The target was a heme-degrading domain-containing protein from Microbacteriaceae: MSDPVPGSGIPLSARIRQEEDELDFGSFGYDTAWRIGTWLTERARADSLPVAISIVFGLQRVFHAAMPGTSADNDRWLARKQRVVATYGASSYRVGAEFRERGEDFATHSGYDPAEYAAHGGAVPIRVGGAIVGSVAVSGLAQDADHDLVVEALRAALAAQHAR

The starting binder was a nanobody (VHH) of 124 residues: QVQLVESGGSLVQPGGSLRLSCAASGRTYDIYAMGWFRQAPGKEREFVAAIKWLSGTTNYADSAKGRFTLSRDNTKNTVYLQMNSLKPDDTAVYYCAASKRSLGPDKLSAYDYWGQGTQVTVSS

Here is the predicted structure of the unmutated complex.
């Protein structure tokens, strides 16, 4: 426990937190949500990814797309991941990592209904001036791949925003 | 602008071991994966191993499984390829590569930055 695992000198949750701290937008409106959603959709189409995509501002769904190979189960996963973001103010991957690093299982130790909450990678907060205003989520791949795909989309959008 | 510097390539006997290192510098904040590829004389560059930068999840070519271990030091932006039970067929120039794409860690086309290569020779 006290010795680091080879190749992981900093805990996963701390690395995800550092990543999230860097994803802070100057503005994030409906046009930004559209650009990120279509970016993810086009990436999923190009690579034949069986994913579903969701962007919410609070309780409002502002983007949703589903690729071949998905079903209503993916929609439930999107909602479960996004509820974790809304509740914890952190990505669903970070929350899950924090529980596992304490030797705990989110589904049994959080006090939240596992049918409605899933601390699995794939939902990332939308942060504007430090405040969380929503989340972007993907469901359909391994949890680290879902998470990284969302982060990649957010980084691309942030870079475009800074270039203006 | 990411720069990759490999080290550790050497001449070894069959059955021997080597550890390759690759240090990344420059604009590394959006690197999603680092990997090793190799190219033997007269052959095309082929995938050896890759590690996802955030999760530490590894992916290995069939020829490397069980013999090679890829690891990362998160604090130094460095990856290591531990190669054990080396065979003459492992003789190649080994290239470190870094990807700004979150998917496809085993595909040449997914990698945006490349090192200069380090020679590994396994000689009977």
């Amino acid at each position: 426990m006290s010795d680091p695992v080879p190749g992981s000198g900093i805990p996963l949750s701390a690395r995800i937190r550092q990543e999230e701290d860097e994803l802070d937008f100057g503005s994030f409106g409906y046009d930004t949500a559209w650009r990120i959603g279509t970016w993810l959709t086009e990436r999923a189409r190009a690579d034949s990814l069986p994913v579903a995509i969701s962007i919410v501002f609070g309780l409002q769904r502002v983007f949703h797309a589903a690729m071949p190979g998905t079903s209503a189960d993916n929609d439930r996963w999107l909602a479960r991941k996004q509820r974790v973001v809304a509740t914890y103010g952190a990505s669903s991957y970070r929350v899950g990592a924090e529980f596992r690093e304490r030797g705990e299982d989110f589904a049994t130790h959080s006090g939240y209904d596992p049918a409605e909450y899933a601390a699995h990678g794939g939902a990332v907060p939308i942060r504007v001036g430090g405040a969380i205003v929503g989340s972007v989520a993907v469901s359909g791949l391994a949890q680290d791949a879902d998470h990284d795909l969302v982060v990649e989309a957010l980084r691309a959008a942030l870079a475009a925003q800074h270039a203006r | 602008q990411v720069q990759l510097v490999e080290s550790g390539g050497s001449l070894v006997q069959p059955g021997g071991s080597l550890r390759l290192s690759c240090a990344a510098s420059g604009r590394t904040y959006d690197i999603y994966a680092m990997g090793w590829f190799r190219q033997a004389p007269g052959k095309e560059r082929e995938f050896v191993a890759a590690i996802k930068w955030l999760s530490g999840t590894t992916n290995y070519a069939d020829s490397a499984k069980g013999r090679f271990t890829l690891s990362r030091d998160n604090t130094k932006n460095t990856v290591y390829l531990q190669m054990n039970s080396l065979k003459p067929d492992d003789t190649a120039v080994y290239y470190c590569a870094a990807s700004k794409r979150s998917l496809g860690p085993d595909k040449l086309s997914a990698y945006d930055y490349w090192g200069q290569g380090t020679q590994v020779t396994v000689s009977s």

The site had two main parts. One was a target helix bearing the acidic residues D144, D148 and E152, followed by R155. The other was a largely apolar patch formed by target L12, R15, I16 and Y93, beside an N-terminal loop. Binder Y32 in CDR1 and S102 in CDR3 lay against the acidic helix, while K52, S55 and T57 in CDR2 gathered around target D144. Binder L54 rested on the apolar patch, and the nanobody framework touched the loop.

Residues are numbered sequentially along each chain, without an antibody numbering scheme. All structures and binding effects described here were computed, and none was measured. Each mutant was made from the best design so far, the incumbent, and compared with it.

## Mutant 1: Y32→F/T57→I

Y32→F/T57→I was a predicted gain for binding. In CDR1, Y32 had lain against target D148, E152 and R155, with hydrogen bonds to R155 and the E152 backbone. Phenylalanine gave up those bonds, kept the packing and added target V151. In CDR2, isoleucine replaced the threonine's hydrogen bond to target D144 with simple packing, and binder S55 also lost its hydrogen bond to that aspartate.

Polar groups must shed water to enter an interface, so apolar contact may have been worth more than these hydrogen bonds. This comparison could not divide the credit between the edits. Both were carried forward.

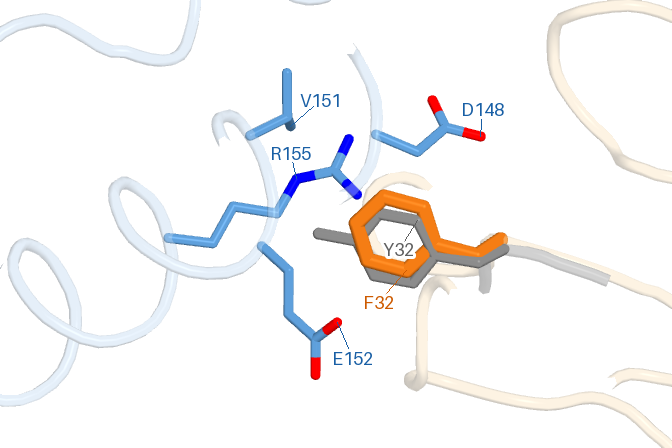
Y32→F, with the old side chain in gray, the new one in orange, and target D148, V151, E152 and R155 in blue. In every panel, a dashed line is a polar contact in that particular model; the text goes by what most predictions agree on, which may be fewer bonds.

## Mutant 2: K107→R

The predicted effect of K107→R on binding was neutral. Neither lysine nor arginine at this CDR3 position made a lasting contact with the target, and the exchange preserved the positive charge. The incumbent kept its lysine.

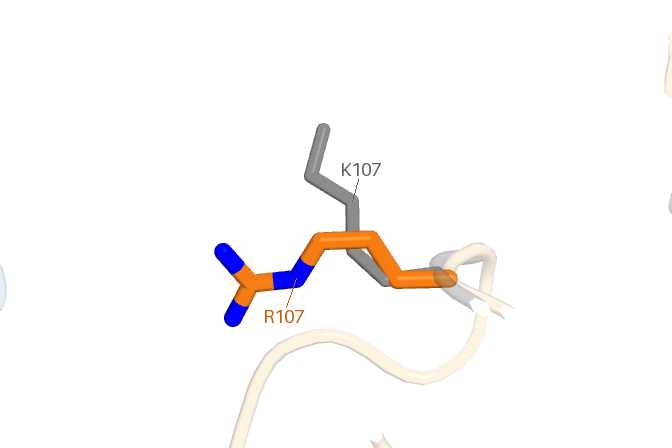
K107→R, with no target residue near enough to be drawn.

## Mutant 3: S55→E

For binding to the target, S55→E was predicted to be highly detrimental. The small CDR2 serine had only grazed target L12, R15, Y93 and D144, and the mutant could not be placed reliably on the target. A plausible reading was that glutamate needed more room than was available and brought negative charge too near target D144. The edit was dropped.

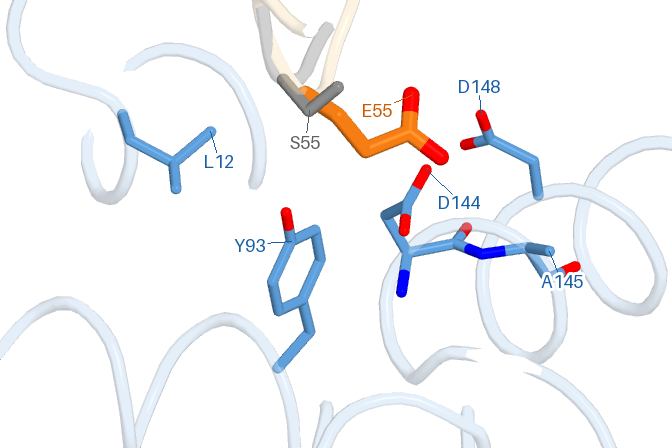
S55→E laid onto the incumbent's pose, with target L12, Y93, D144, A145 and D148.

## Mutant 4: K100→E

The K100→E mutant was expected to bind the target much more weakly than the incumbent. K100, in CDR3, had made only glancing contact with target E152, yet its replacement left no trustworthy model of the complex. Charges act over a distance, so turning a positive residue negative near the acidic helix may have exchanged attraction for repulsion. Lysine was retained.

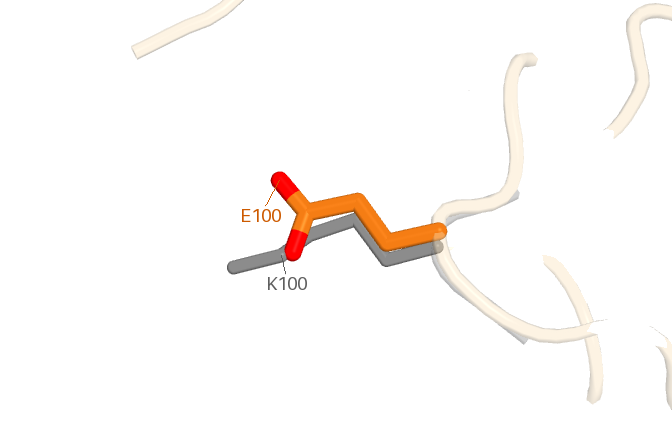
K100→E laid onto the incumbent's pose, with no target residue close enough to show.

## Mutant 5: F32→T

In the predictions, F32→T seemed to diminish affinity sharply. The CDR1 ring had spanned target D148, V151, E152 and R155, whereas the threonine mutant had no well-defined bound position. A short, polar, branched side chain probably could not cover the same stretch of helix. The incumbent stood.

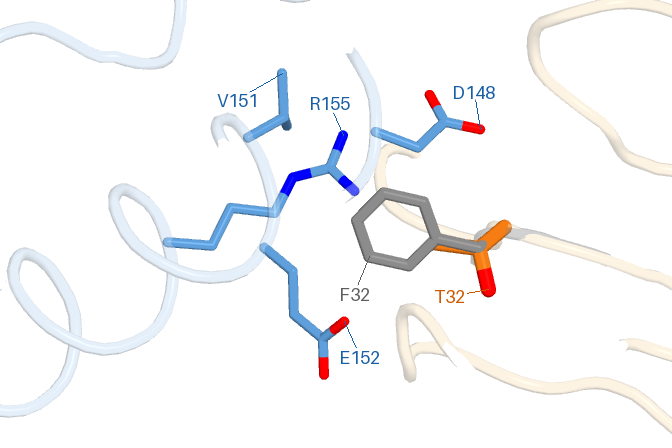
F32→T superimposed on the incumbent's pose, beside target D148, V151, E152 and R155.

## Mutant 6: D112→A

D112→A was a computed gain for binding. Neither residue at this CDR3 position touched the target consistently, so the contacts did not explain the result. Removing a negative charge may have eased the approach to an acidic surface, or it may have altered the preferred shape of the loop. The mutant became the incumbent, carrying A112 along with F32 and I57.

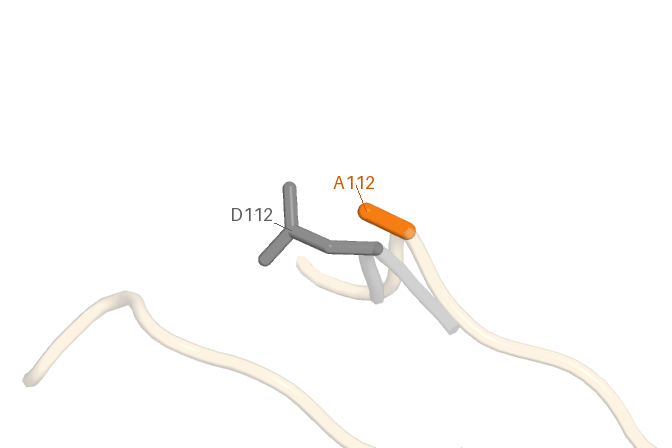
D112→A, with no target residue within drawing range.

## Mutant 7: I57→K

The modelled effect of I57→K on binding was strongly unfavorable. The CDR2 isoleucine had rested against target D144, and with lysine no dependable complex emerged. Although lysine can pair with aspartate, binder K52 already formed a salt bridge there. A second lysine may have crowded like charges together while giving up a compact apolar contact. Isoleucine stayed.

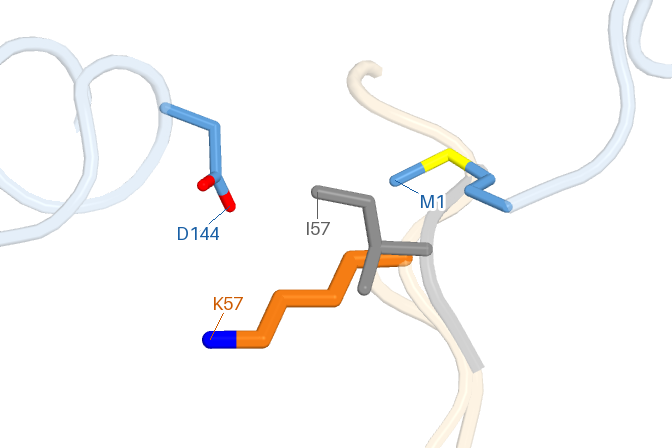
I57→K laid onto the incumbent's pose, with target M1 and D144.

## Mutant 8: Y29→R/S102→D

For predicted binding, Y29→R/S102→D was severely detrimental. In CDR1, the backbone of Y29 had hydrogen-bonded to target R155. In CDR3, S102 had fitted against target D148 and E152, bonding to the latter through both backbone and side chain.

The mutant could not be positioned with confidence. Each edit put a charge near a like charge on the target, arginine by R155 and aspartate by D148 and E152, so either or both could have been responsible. Neither was kept.

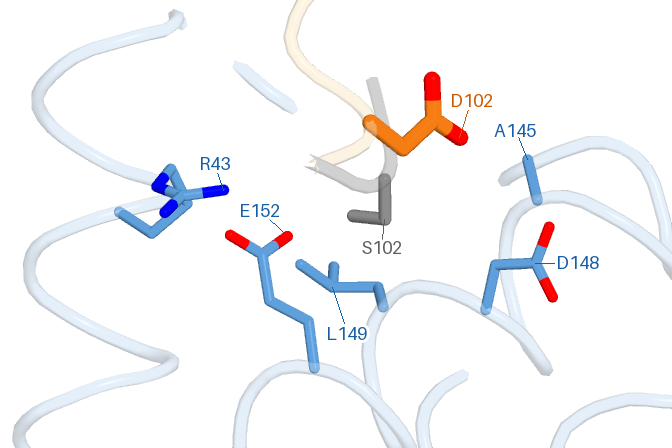
S102→D superimposed on the incumbent's pose, with target R43, A145, D148, L149 and E152.

## Mutant 9: F32→Y

Compared with the incumbent, the F32→Y mutant was expected to bind more weakly. Restoring the CDR1 tyrosine recovered a hydrogen bond to target R155 but lost the contact with target V151, while the rest of the ring's packing remained.

This reversion isolated one edit of the first mutant and supported a contribution from phenylalanine itself. Together with the threonine result, it suggested that the position favored a side chain both large and apolar. F32 was retained.

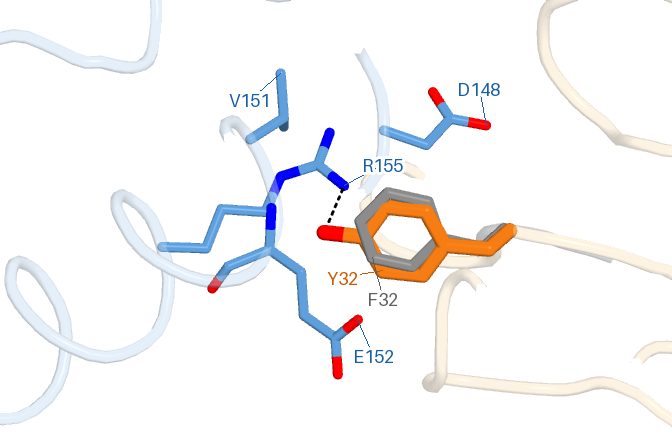
F32→Y beside target D148, V151, E152 and R155.

## Mutant 10: S102→T

S102→T appeared to diminish predicted affinity greatly. Threonine preserved the CDR3 serine's packing against target D148 and E152 and its hydrogen bonds to E152. The neighboring binder residue L103, however, lost contact with target L141.

The extra methyl group may have nudged a closely fitted loop, although so small a change in contacts hardly accounted for so large a loss. The incumbent kept serine.

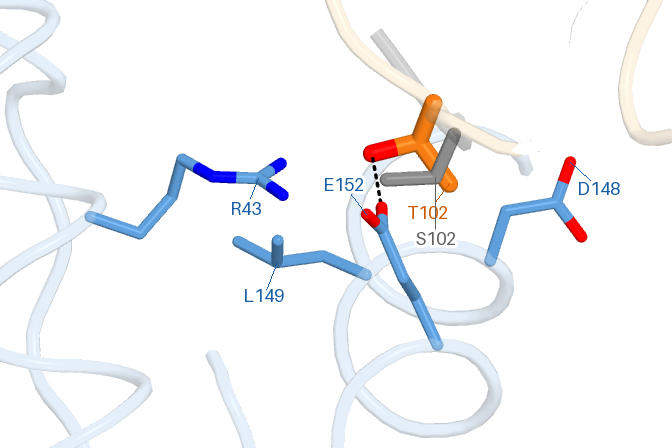
S102→T with target R43, D148, L149 and E152.

## Mutant 11: G56→E

G56→E was a modelled gain for binding. The CDR2 glycine had made no persistent target contact, whereas glutamate formed a salt bridge with target R15. Binder N74, in the framework, also gained packing against target I10.

The new charge pair was the likeliest cause, and it may also have offset repulsion between target R15 and the nearby binder R72. The contrast with S55→E, one residue away, illustrated how much a charge depends on its surroundings. E56 joined F32, I57 and A112 in the new incumbent.

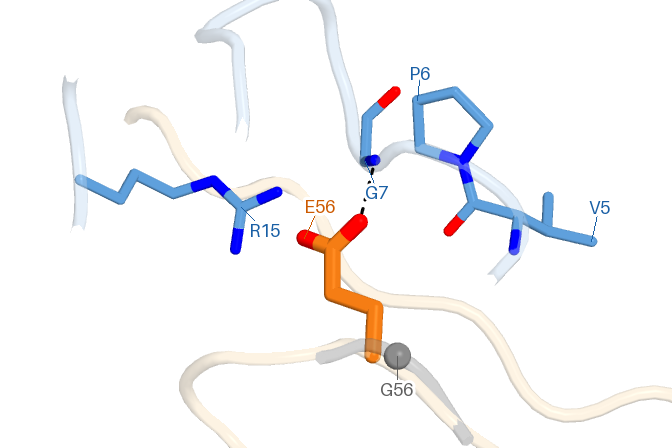
G56→E with target V5, P6, G7 and R15.

## Mutant 12: L54→V/E56→Y

The computed effect of L54→V/E56→Y on binding was unfavorable. In CDR2, L54 had contacted target L12, R15, I16 and Y93. The shorter valine kept R15 and I16, along with its own backbone hydrogen bond to R15, but no longer reached L12 or Y93. Tyrosine at binder position 56 traded the salt bridge for packing against target P4, G7 and R15.

Among the changes elsewhere, binder K52 gained a salt bridge to target D148, while binder S55 and N74 lost packing against target D144 and R15, respectively. Poorer coverage of the apolar patch and loss of the charge pair with R15 were both plausible causes. Neither edit was carried forward.

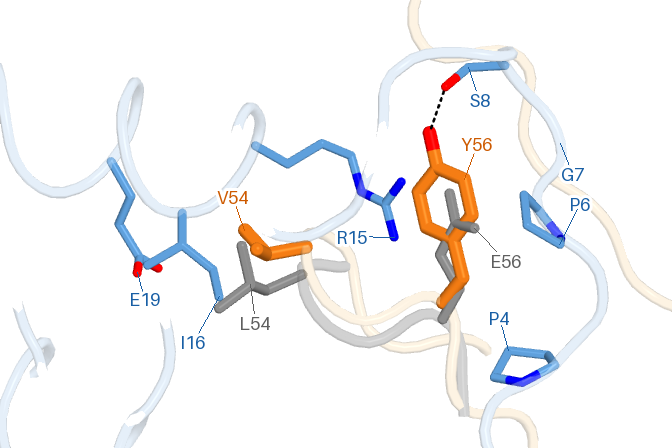
L54→V/E56→Y with target residues including P4, G7, R15, I16 and E19.

## Mutant 13: Y29→D

For binding to the target, Y29→D was predicted to be detrimental. The CDR1 backbone still hydrogen-bonded to target R155, but the aspartate formed no salt bridge with it, and the nanobody shifted. Binder I31 gained a backbone hydrogen bond to that arginine, while binder D30 and F32 lost their packing against it. Binder K52 moved its salt bridge from target D144 to D148.

The tyrosine may therefore have helped to position CDR1, even though its contact ran through the backbone. It was retained.

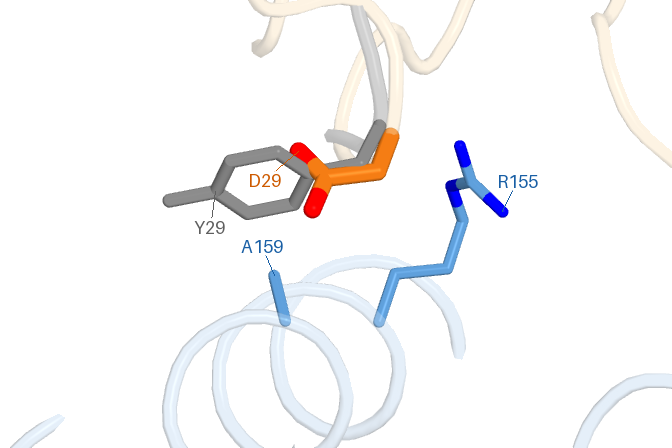
Y29→D with target R155 and A159, the old binder laid onto the new pose.

## Mutant 14: L54→W/I57→V

The L54→W/I57→V mutant was expected to bind far more weakly than the incumbent. In CDR2, leucine had occupied the apolar patch and isoleucine had leaned on target D144. No reliable bound arrangement was found for their replacements. Tryptophan may have been too bulky, but a cost from shortening residue 57 could not be excluded. Both edits were discarded.

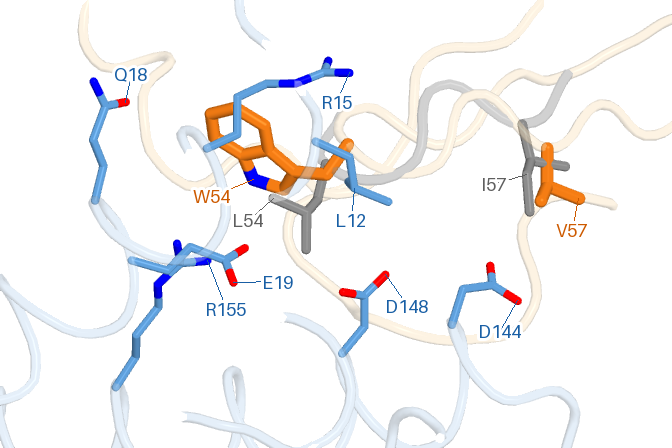
L54→W/I57→V with target L12, R15, Q18, E19, D144, D148 and R155.

## Mutant 15: L54→F

L54→F seemed to reduce computed affinity severely. The backbone hydrogen bond to target R15 survived, but the ring lay against target E19 in place of L12, R15, I16 and Y93. Binder S55 lost its packing against target D144, and binder N74 lost both its hydrogen bond to the target I10 backbone and its packing against R15.

This single edit suggested that hydrophobicity was insufficient at position 54 without a matching shape. Leucine stayed.

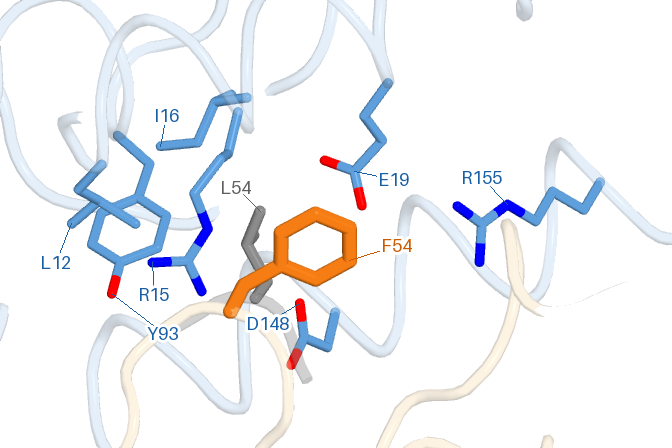
L54→F with target residues including L12, R15, I16, E19 and Y93.

## Mutant 16: L54→I/R101→Y

L54→I/R101→Y was a predicted loss for binding. Like phenylalanine, isoleucine kept the backbone bond to target R15 but left the apolar patch for target E19. In CDR3, R101 had only brushed target E152, and tyrosine made similarly faint contact with target R43 and E152. Binder D30 and L103 lost packing against target R155 and L141, respectively.

Isoleucine matches leucine in size but branches nearer the backbone, which again pointed to shape. Removing the arginine's positive charge could also have contributed. The incumbent was unchanged.

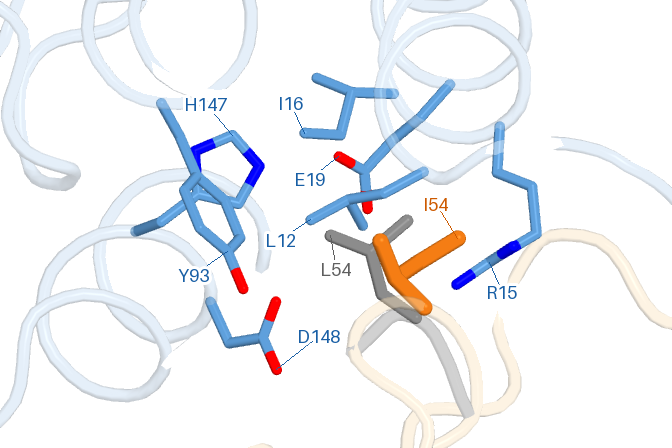
L54→I with target L12, R15, I16, E19, Y93, H147 and D148.

## Mutant 17: D30→Y/E56→Y

The predicted effect of D30→Y/E56→Y on binding was strongly unfavorable. D30 in CDR1 had lain against target R155, and E56 in CDR2 had paired with target R15. The mutant yielded no convincing complex. Both edits replaced an acid beside a target arginine with a bulky neutral ring, which may have cost both attraction and fit, but their shares could not be separated. Neither was adopted.

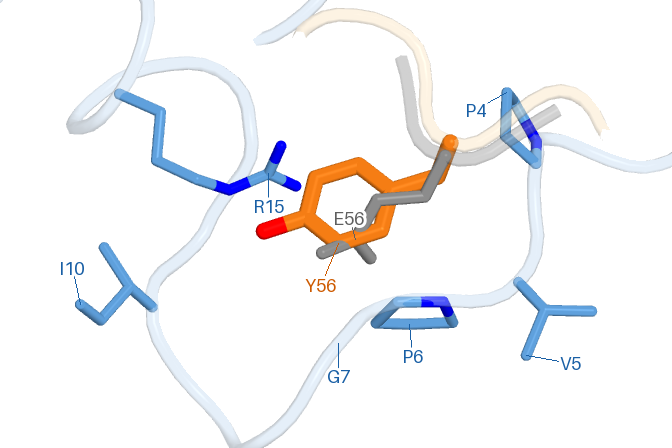
E56→Y laid onto the incumbent's pose, with target P4, V5, P6, G7, I10 and R15.

## The final design and the preferences of the site

The best design overall was mutant 11: QVQLVESGGSLVQPGGSLRLSCAASGRTYDIFAMGWFRQAPGKEREFVAAIKWLSEITNYADSAKGRFTLSRDNTKNTVYLQMNSLKPDDTAVYYCAASKRSLGPDKLSAYAYWGQGTQVTVSS

It carried Y32→F/G56→E/T57→I/D112→A and was predicted to bind far better than the starting nanobody, with a confidently modelled interface.

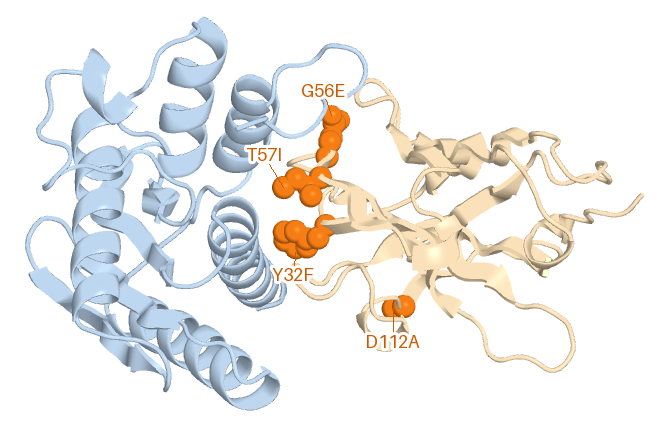
The whole final complex, with the target in pale blue, the binder in pale orange and the side chains that differ from the start as orange spheres.

The predictions favored two well-fitted apolar anchors on the binder: phenylalanine at 32, reaching target V151, and leucine at 54, covering target L12, R15, I16 and Y93. Around them, the preferred design paired binder E56 with target R15 and binder K52 with target D144. It kept small serines at 55 and 102, isoleucine at 57, and Y29 and D30 beside target R155. Binder L103 and the framework residues N74 and T75 added contacts, although these, like K52, were never edited.

The predictions disfavored a polar side chain at binder position 32, any tested departure from leucine at 54, lysine at 57, and even an extra methyl group at 102. Mutants with new acids at 29, 55, 100 or 102 fared worse, while removing the acid at 112 helped. Added negative charge was favored only at 56, where it found a target arginine as a partner.